An arginine stands out at this site. It sits in a loop of the target, a DUF4440 domain-containing protein from Chitinibacteraceae, and its positive charge faces a binder that carries acidic residues nearby. Around it lie greasy side chains, other charges and exposed backbone, so a good binder has to satisfy several kinds of chemistry at once. The binder here is a nanobody, a single antibody domain that grips mainly through three loops. Everything below, structures and outcomes alike, was predicted by a model, not measured in a laboratory.

Target sequence: MQTANLLDQLRTAEVRLHGTQIRQDHEQLCQLLHANFVEIGRTGLQFDRANIIEALKVETPYRVWSQDYELQVFSPELVLLRYKSAKLLDDDQLANCAVRSSIWKLEAENWQMIFHQGTAIEAFKKTQNYS
Starting nanobody sequence: QVQLQESGGGLVQAGGSLRLSCAASGNISSSDVMGWYRQAPGKEREFVAGIFGSGKTQYADSVKGRFTISRDNAKNTVYLQMNSLKPEDTAVYYCAVISISEALGGPGDDYWGQGTQVTVSS

Structure prediction before any mutation:
Amino acid sequence: MQTANLLDQLRTAEVRLHGTQIRQDHEQLCQLLHANFVEIGRTGLQFDRANIIEALKVETPYRVWSQDYELQVFSPELVLLRYKSAKLLDDDQLANCAVRSSIWKLEAENWQMIFHQGTAIEAFKKTQNYS
Amino acid sequence: QVQLQESGGGLVQAGGSLRLSCAASGNISSSDVMGWYRQAPGKEREFVAGIFGSGKTQYADSVKGRFTISRDNAKNTVYLQMNSLKPEDTAVYYCAVISISEALGGPGDDYWGQGTQVTVSS
Repeated sequence: MQTANLLDQLRTAEVRLHGTQIRQDHEQLCQLLHANFVEIGRTGLQFDRANIIEALKVETPYRVWSQDYELQVFSPELVLLRYKSAKLLDDDQLANCAVRSSIWKLEAENWQMIFHQGTAIEAFKKTQNYS
Repeated sequence: QVQLQESGGGLVQAGGSLRLSCAASGNISSSDVMGWYRQAPGKEREFVAGIFGSGKTQYADSVKGRFTISRDNAKNTVYLQMNSLKPEDTAVYYCAVISISEALGGPGDDYWGQGTQVTVSS
């Protein structure tokens, strides 16, 4: 599998999880999130798949900016994706900036996120490049 | 905008109990997580307890079995019952509302109270 193709595939899947359409779609969340999924948030709060699916049903929409995606392949079925994220404000400024790590596992032909962690960082400058 | 008002802090002897309250005003989603964090002098703020809108709870290992978080959704109020207090529990306790938008790479908002002092004497 070409690394550039896998990076683009998983970046696309990650960006889908940032969008309200997917975040409020129980079936899509179950397809993208591994049953054993765990996340550690920027404040240290831990989320599991059940917590996330239940809570996102009534989420207030927001806009996400993300950039600087990097992929590390451990095996054909296990990879680490890292990137920067922020809340995109109405004046095109960034807030709540973070670095993010996600672990994706290939299960029966479908990549599923099994782990995600965010760490707060100082503001970064937006780029035109996503990868 | 969300505003948080903590109450219930104070001085207590080791082995004693305190009950903290935090009333939230403003636009809080039922999906948001309400919680308690604490910061001792010279230390980083640390997670203590959280409660999801569903009623599901989460505790730091250092307080499991001694602290109980609960939530009254009608009043938008979160409580922390602190039993068997130890001198190492001495800290400023902050109420927080954490947007579920933080999950899955979302940089959601978080809101914080001004804090209430808890002092546990030996």

Numbering runs straight along each chain. The arginine is the target's Arg42. In the starting model, the binder's Asp110 formed a salt bridge with it, while the binder's third loop, from Ile98 to Asp110, made most of the other contacts. Each round below made its changes on the running best.

The first round put methionine in place of Ile100 and asparagine in place of Asp110, both in the binder's third loop. Ile100 had packed on the target's Phe47, Ala55 and Leu56, and Asp110 held the salt bridge to Arg42. With both changes made, the binder was predicted to bind the target more strongly than the start, a plain gain, and it became the running best. Met100 packed on the target's Phe47, Ile52 and Ala55. Asn110 had only slight contact with Arg42, but the binder's Glu102 now formed a salt bridge there. That may have made up for the lost charge, though the two changes can't be credited separately.

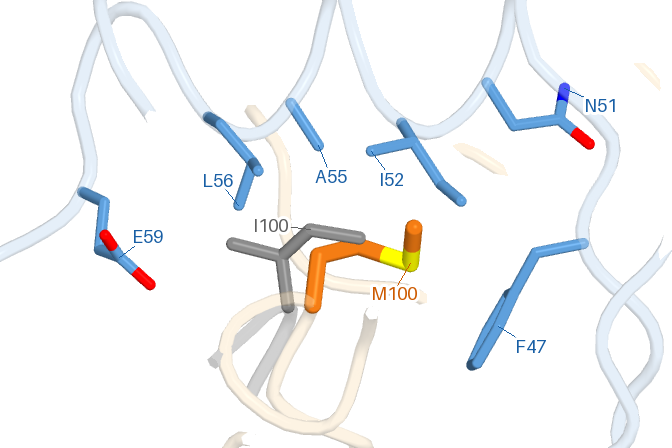
Methionine (orange) in place of the binder's Ile100 (gray), near the target's Phe47, Ile52 and Ala55 (blue). Dashes in these pictures mark polar contacts in a single prediction; the text goes by what most predictions agree on, which may be fewer bonds.

Next came tyrosine in place of Glu102. This glutamate formed salt bridges with the target's Arg42 and Arg100, and sat close to the like-charged Glu39. With the change applied, predicted binding went down, and the running best stayed as it was. Tyr102 packed on both arginines and reached the backbone of the target's Gly118. It carries no negative charge, however, and losing that beside two arginines is the likely reason.

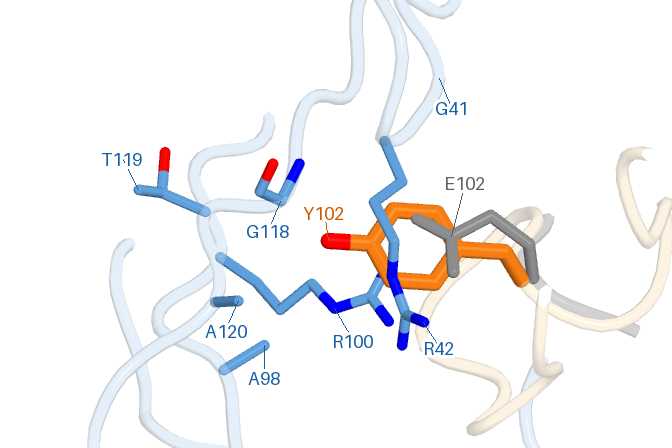
Tyrosine in place of the binder's Glu102, near the target's Gly41, Arg42, Arg100 and Gly118.

The following round placed aspartate in place of Gly105. Glycine has no side chain, and its contact was a hydrogen bond from its own backbone to the target's His116. Binding to the target dropped sharply, per the model, so the change was not kept. Asp105 gained a salt bridge with the target's Arg100 and hydrogen bonds to His18 and Tyr83, but sat near the like-charged Glu14. The backbone bond to His116 was gone. Possibly a side chain here costs more than its contacts return.

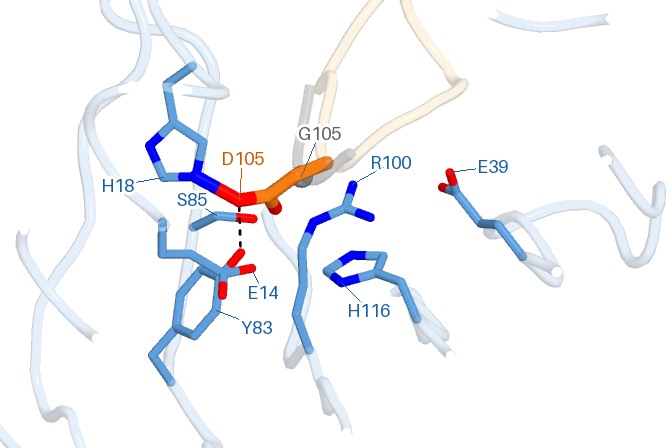
Aspartate in place of the binder's Gly105, near the target's Glu14, His18, Tyr83, Arg100 and His116.

Glutamine in place of Ser101 was next. The serine's backbone bonded to the target's Arg23 and Tyr62, and its side chain bonded to Glu59. The model's call was no difference, and the running best stood. Gln101 kept both backbone bonds and swapped the Glu59 bond for one to the backbone of the target's Thr60. Both side chains are polar, which may be why the exchange came out even.

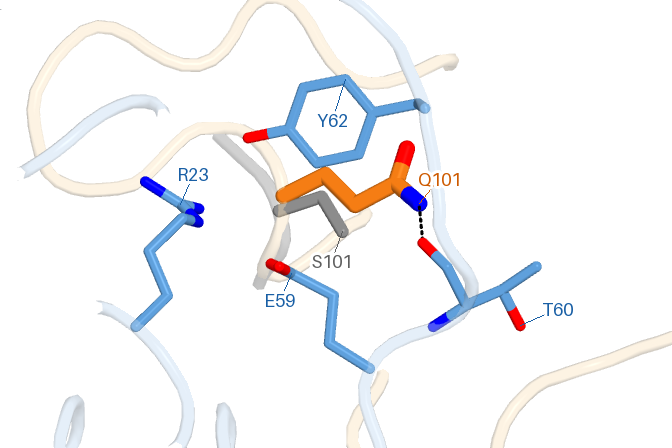
Glutamine in place of the binder's Ser101, near the target's Arg23, Glu59, Thr60 and Tyr62.

Another round paired tryptophan in place of Met100 with tyrosine in place of Gly105. Met100 packed on the target's Phe47, Ile52 and Ala55, and Gly105 held its backbone bond to His116. After these changes the binder was predicted to bind far more loosely, and neither was carried forward. Trp100 kept the methionine's neighbors and added Asn51. Tyr105 packed on the target's His18, but the bond to His116 was lost. The added bulk at 105 is a plausible cause, though the pair can't be separated.

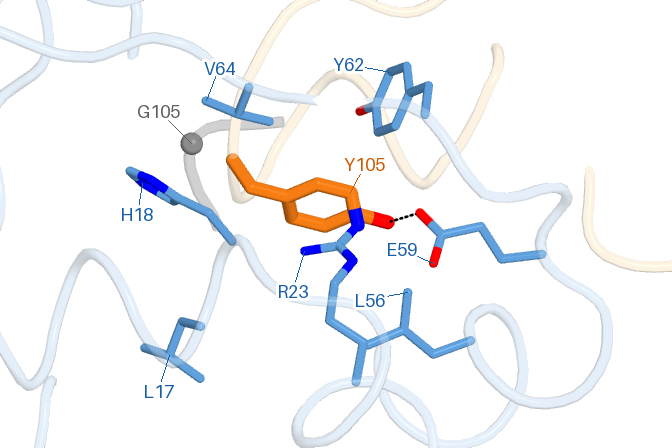
Tyrosine in place of the binder's Gly105, near the target's Leu17, His18 and Tyr62.

Then tyrosine went in for Pro107 and tryptophan for Gly108. Pro107 packed on the target's Tyr62, Val64, Ala86 and Lys87, and its backbone bonded to Asn96. Gly108 made backbone bonds to Arg42 and Asn96. In simulations of the complex, this variant was predicted to bind less favorably than the running best, which stayed in place. Tyr107 lost the packing on Val64 and Ala86. Trp108 packed on the target's Arg42, Ala98 and Ala120, but its backbone no longer bonded to Arg42, and Glu102 lost its salt bridge there. Two large side chains may have disturbed this stretch; which mattered more is unknown.

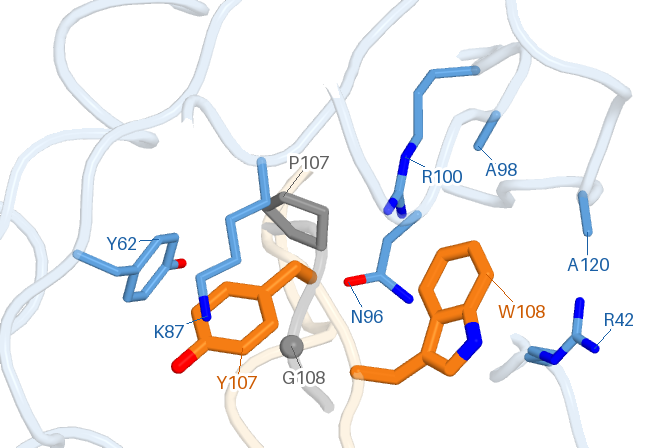
Tyrosine and tryptophan in place of the binder's Pro107 and Gly108, near the target's Arg42, Tyr62, Lys87 and Asn96.

A further round joined leucine in place of Gly105 with glutamate in place of Asp109. Gly105 bonded through its backbone to the target's His116, and Asp109 formed a salt bridge with Lys87 and a hydrogen bond with Asn96. With both changes, the binder was predicted to bind the target far less strongly, and they were dropped. Leu105 packed on the target's Leu17, His18 and Met113, while Glu109 made little contact with Lys87 or Asn96. Glutamate has the same charge but a longer side chain, so length may matter at 109. The result can't be pinned on either change.

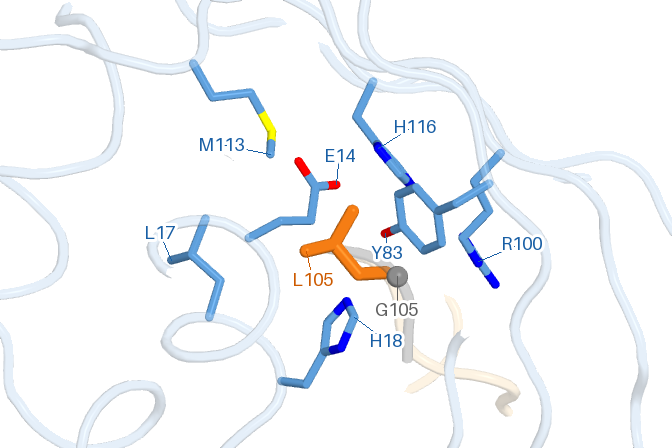
Leucine in place of the binder's Gly105, near the target's Glu14, Leu17, His18, Met113 and His116.

Alanine in place of Gln58 moved to the second loop. The glutamine packed on the target's Gln46 and bonded to its backbone. With this change applied, predicted binding went up plainly, and the alanine version became the running best. Ala58 had no lasting contact with the target, while the binder's Trp112 now packed on the target's Thr43. The contacts don't readily explain a gain that came with a lost hydrogen bond.

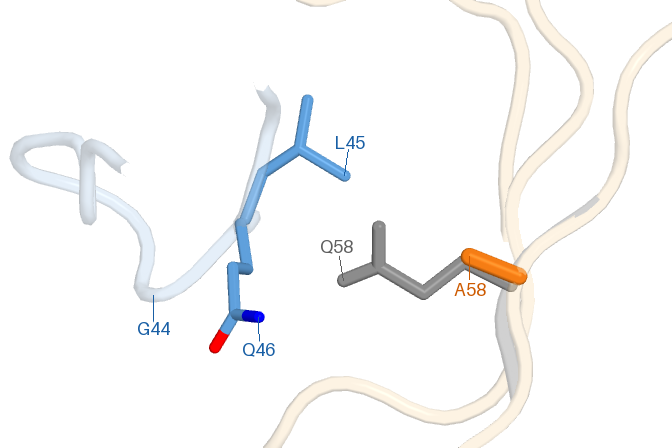
Alanine in place of the binder's Gln58, near the target's Gly44, Leu45 and Gln46.

Threonine in place of Asp109 followed. The aspartate paired with the target's Lys87 and bonded to Asn96. Binding to the target dropped, per the model, and the aspartate stayed. Thr109 only grazed those two residues. Threonine has no charge to offer the lysine, which probably accounts for the loss.

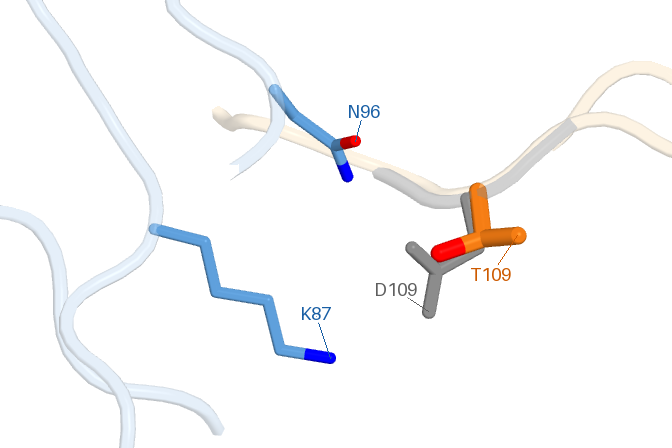
Threonine in place of the binder's Asp109, near the target's Lys87 and Asn96.

Glutamine in place of Ser101 then returned, this time with Ala58 present. The serine's contacts were as before: backbone bonds to the target's Arg23 and Tyr62, and a side-chain bond to Glu59. The model's call was again no difference, and the running best was unchanged. Gln101 once more kept the backbone bonds and reached the backbone of Thr60. One polar side chain seems to serve about as well as the other.

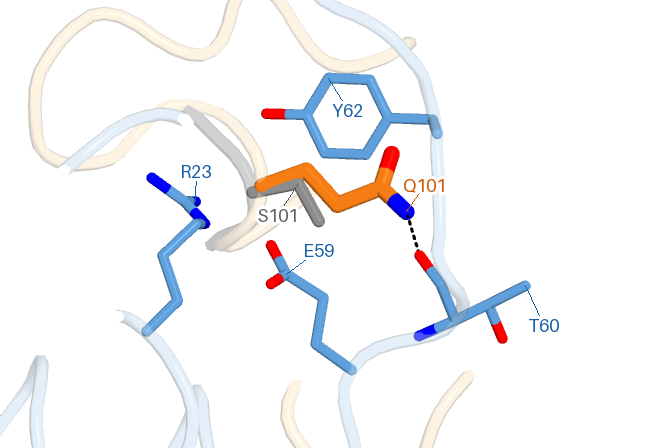
Glutamine in place of the binder's Ser101, with Ala58 present, near the target's Arg23, Glu59, Thr60 and Tyr62.

In the first loop, methionine went in for Val33, which packed on the target's Leu45. After this change the binder was predicted to bind more loosely, so the valine remained. Met33 still packed on Leu45, but the binder's Met100 lost its packing on the target's Ile52. The longer side chain may fit less well, though the contacts give only a weak clue.

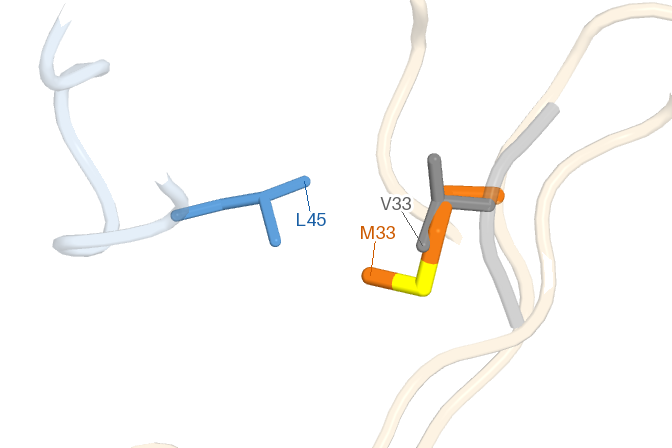
Methionine in place of the binder's Val33, near the target's Leu45.

The same valine, with the same Leu45 contact, was next replaced by serine. In simulations of the complex, the Ser33 variant was predicted to bind less favorably than the running best, which was kept. Ser33 had little contact with Leu45, and Met100 lost its packing on the target's Asn51 and Ile52. A small polar side chain is a poor partner for leucine, the likeliest reason here.

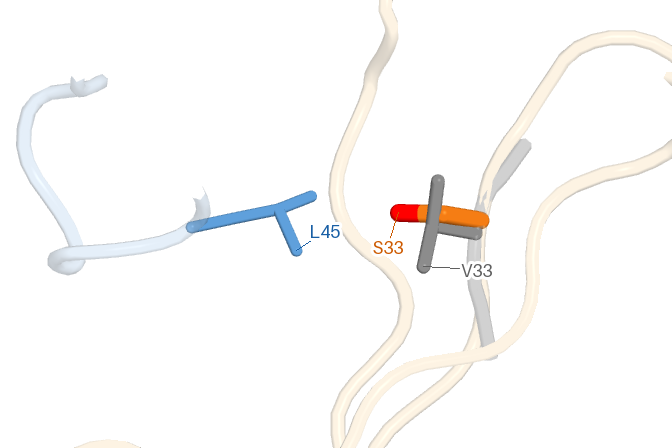
Serine in place of the binder's Val33, near the target's Leu45.

One round combined tryptophan in place of Val33 with leucine in place of Glu102. Val33 packed on the target's Leu45, and Glu102 formed salt bridges with Arg42 and Arg100. With both changes, the binder was predicted to bind the target far less strongly, and the running best held. The model could not place either new side chain reliably, so there are no contacts to interpret. Leucine's lack of charge beside two arginines may have contributed.

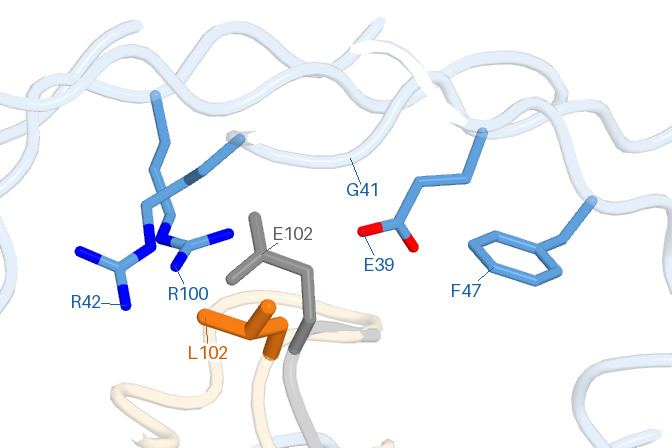
Leucine in place of the binder's Glu102, near the target's Glu39, Gly41, Arg42, Phe47 and Arg100.

Phenylalanine in place of Leu104 came at a greasy part of the third loop. The leucine packed on the target's Leu17, Leu33, Phe37 and Ile52, and its backbone bonded to Glu39. With this change applied, predicted binding stayed flat, and the leucine was retained. Phe104 kept those contacts and added packing on the target's Leu29 and Met113. Both side chains are large and greasy, which probably explains the tie.

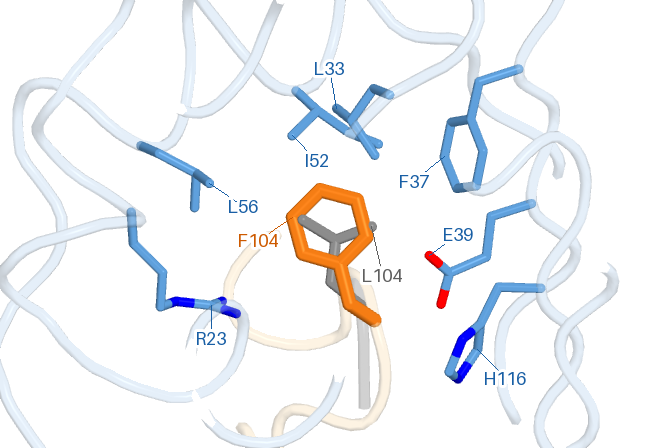
Phenylalanine in place of the binder's Leu104, near the target's Leu33, Phe37, Glu39 and Ile52.

Histidine in place of Glu102 came next, against the same salt bridges to the target's Arg42 and Arg100. Binding to the target fell steeply, per the model, and the glutamate stayed. His102 packed on Arg42 and formed a hydrogen bond with it, but both salt bridges were gone. Losing the negative charge again looks like the main problem.

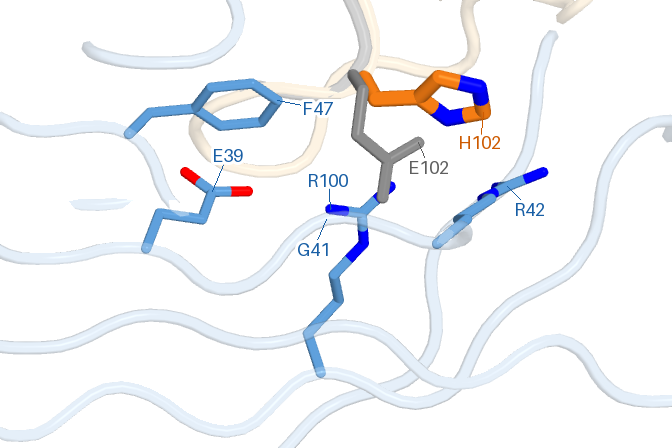
Histidine in place of the binder's Glu102, near the target's Glu39, Arg42, Phe47 and Arg100.

Valine in place of Ile98 was a smaller change. The isoleucine packed on the target's Thr43 and Leu45. The model's call was no difference, and the running best stayed put. Val98 packed on the same two residues. The side chains are similar in shape and greasiness, so a tie is unsurprising.

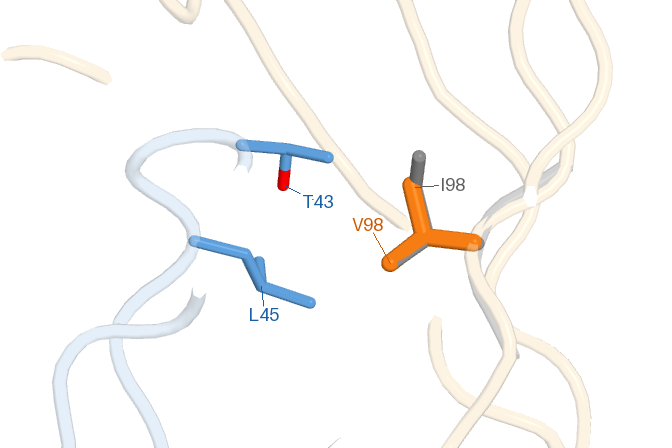
Valine in place of the binder's Ile98, near the target's Thr43 and Leu45.

Isoleucine in place of Val33 was then paired with aspartate in place of Gly108. Val33 packed on the target's Leu45, and Gly108 made backbone bonds to Arg42 and Asn96. After these changes the binder was predicted to bind far more loosely, and both were set aside. Ile33 packed on Leu45 and Phe47, but Asp108 had only faint contact with Arg42 and Asn96. The lost backbone bonds may be to blame, though the changes weren't tested apart.

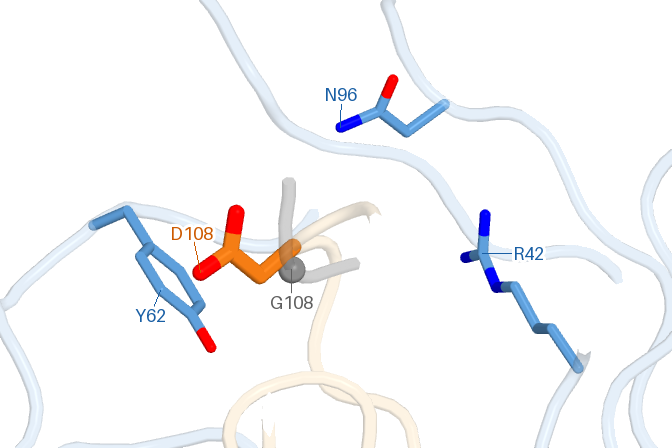
Aspartate in place of the binder's Gly108, near the target's Arg42, Tyr62 and Asn96.

Another pairing set glutamine in place of Gly105 and phenylalanine in place of Asn110. Gly105 bonded through its backbone to the target's His116, while Asn110 made only slight contact with Arg42 and Thr43. In simulations of the complex, this variant was predicted to bind far less favorably than the running best, which was kept. Gln105 bonded to the target's His18 and Tyr83, and Phe110 packed on Arg42 and Thr43, but the backbone bond to His116 was lost. A side chain at 105 is again a plausible cause, with the share due to Phe110 unknown.

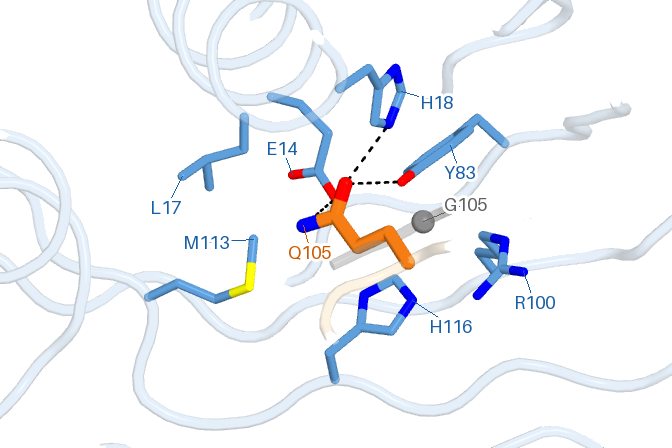
Glutamine in place of the binder's Gly105, near the target's His18, Tyr83, Arg100, Met113 and His116.

The overall best was therefore the starting nanobody with Met100, Asn110 and Ala58, predicted to bind far more strongly than the start.

Final nanobody sequence: QVQLQESGGGLVQAGGSLRLSCAASGNISSSDVMGWYRQAPGKEREFVAGIFGSGKTAYADSVKGRFTISRDNAKNTVYLQMNSLKPEDTAVYYCAVISMSEALGGPGDNYWGQGTQVTVSS

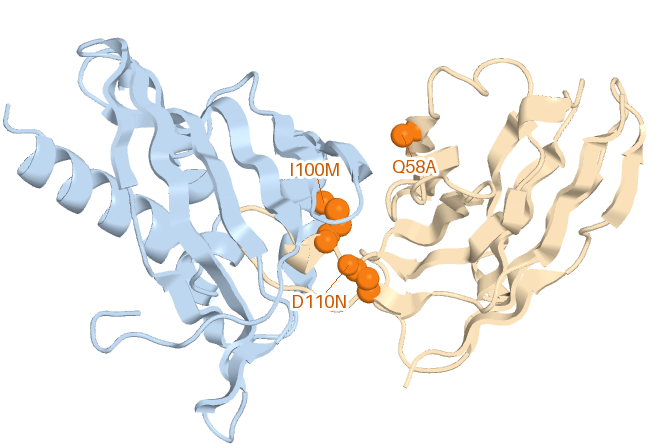
The whole final complex, with the target in pale blue, the binder in pale orange and the changed side chains as orange spheres.

What does this target want from a binder? The predictions favor an acidic side chain at 102, where glutamate meets the target's Arg42 and Arg100; tyrosine and histidine each lost ground there. They favor aspartate at 109 to pair with Lys87. Threonine alone was worse, and glutamate did not help in its one shared trial.

Greasy side chains suit 98, 100 and 104. Valine matched isoleucine at 98, and phenylalanine matched leucine at 104. At 100, methionine belongs to the best design, but its own contribution was never isolated. Valine is favored at 33, facing Leu45, over both methionine and serine. Position 101 accepts serine or glutamine, with its backbone bonds intact.

The clearest thing to avoid is a side chain at 105. Aspartate alone was much worse there, and every combination that filled the position also fared far worse in the predictions, whatever new contacts it made. Keeping Pro107 and Gly108 also looks prudent, though their replacements were tested only alongside other changes. Alanine at 58 is favored over glutamine, a reminder that an extra hydrogen bond does not guarantee stronger predicted binding. Asparagine at 110 arrived together with Met100, so its value remains open.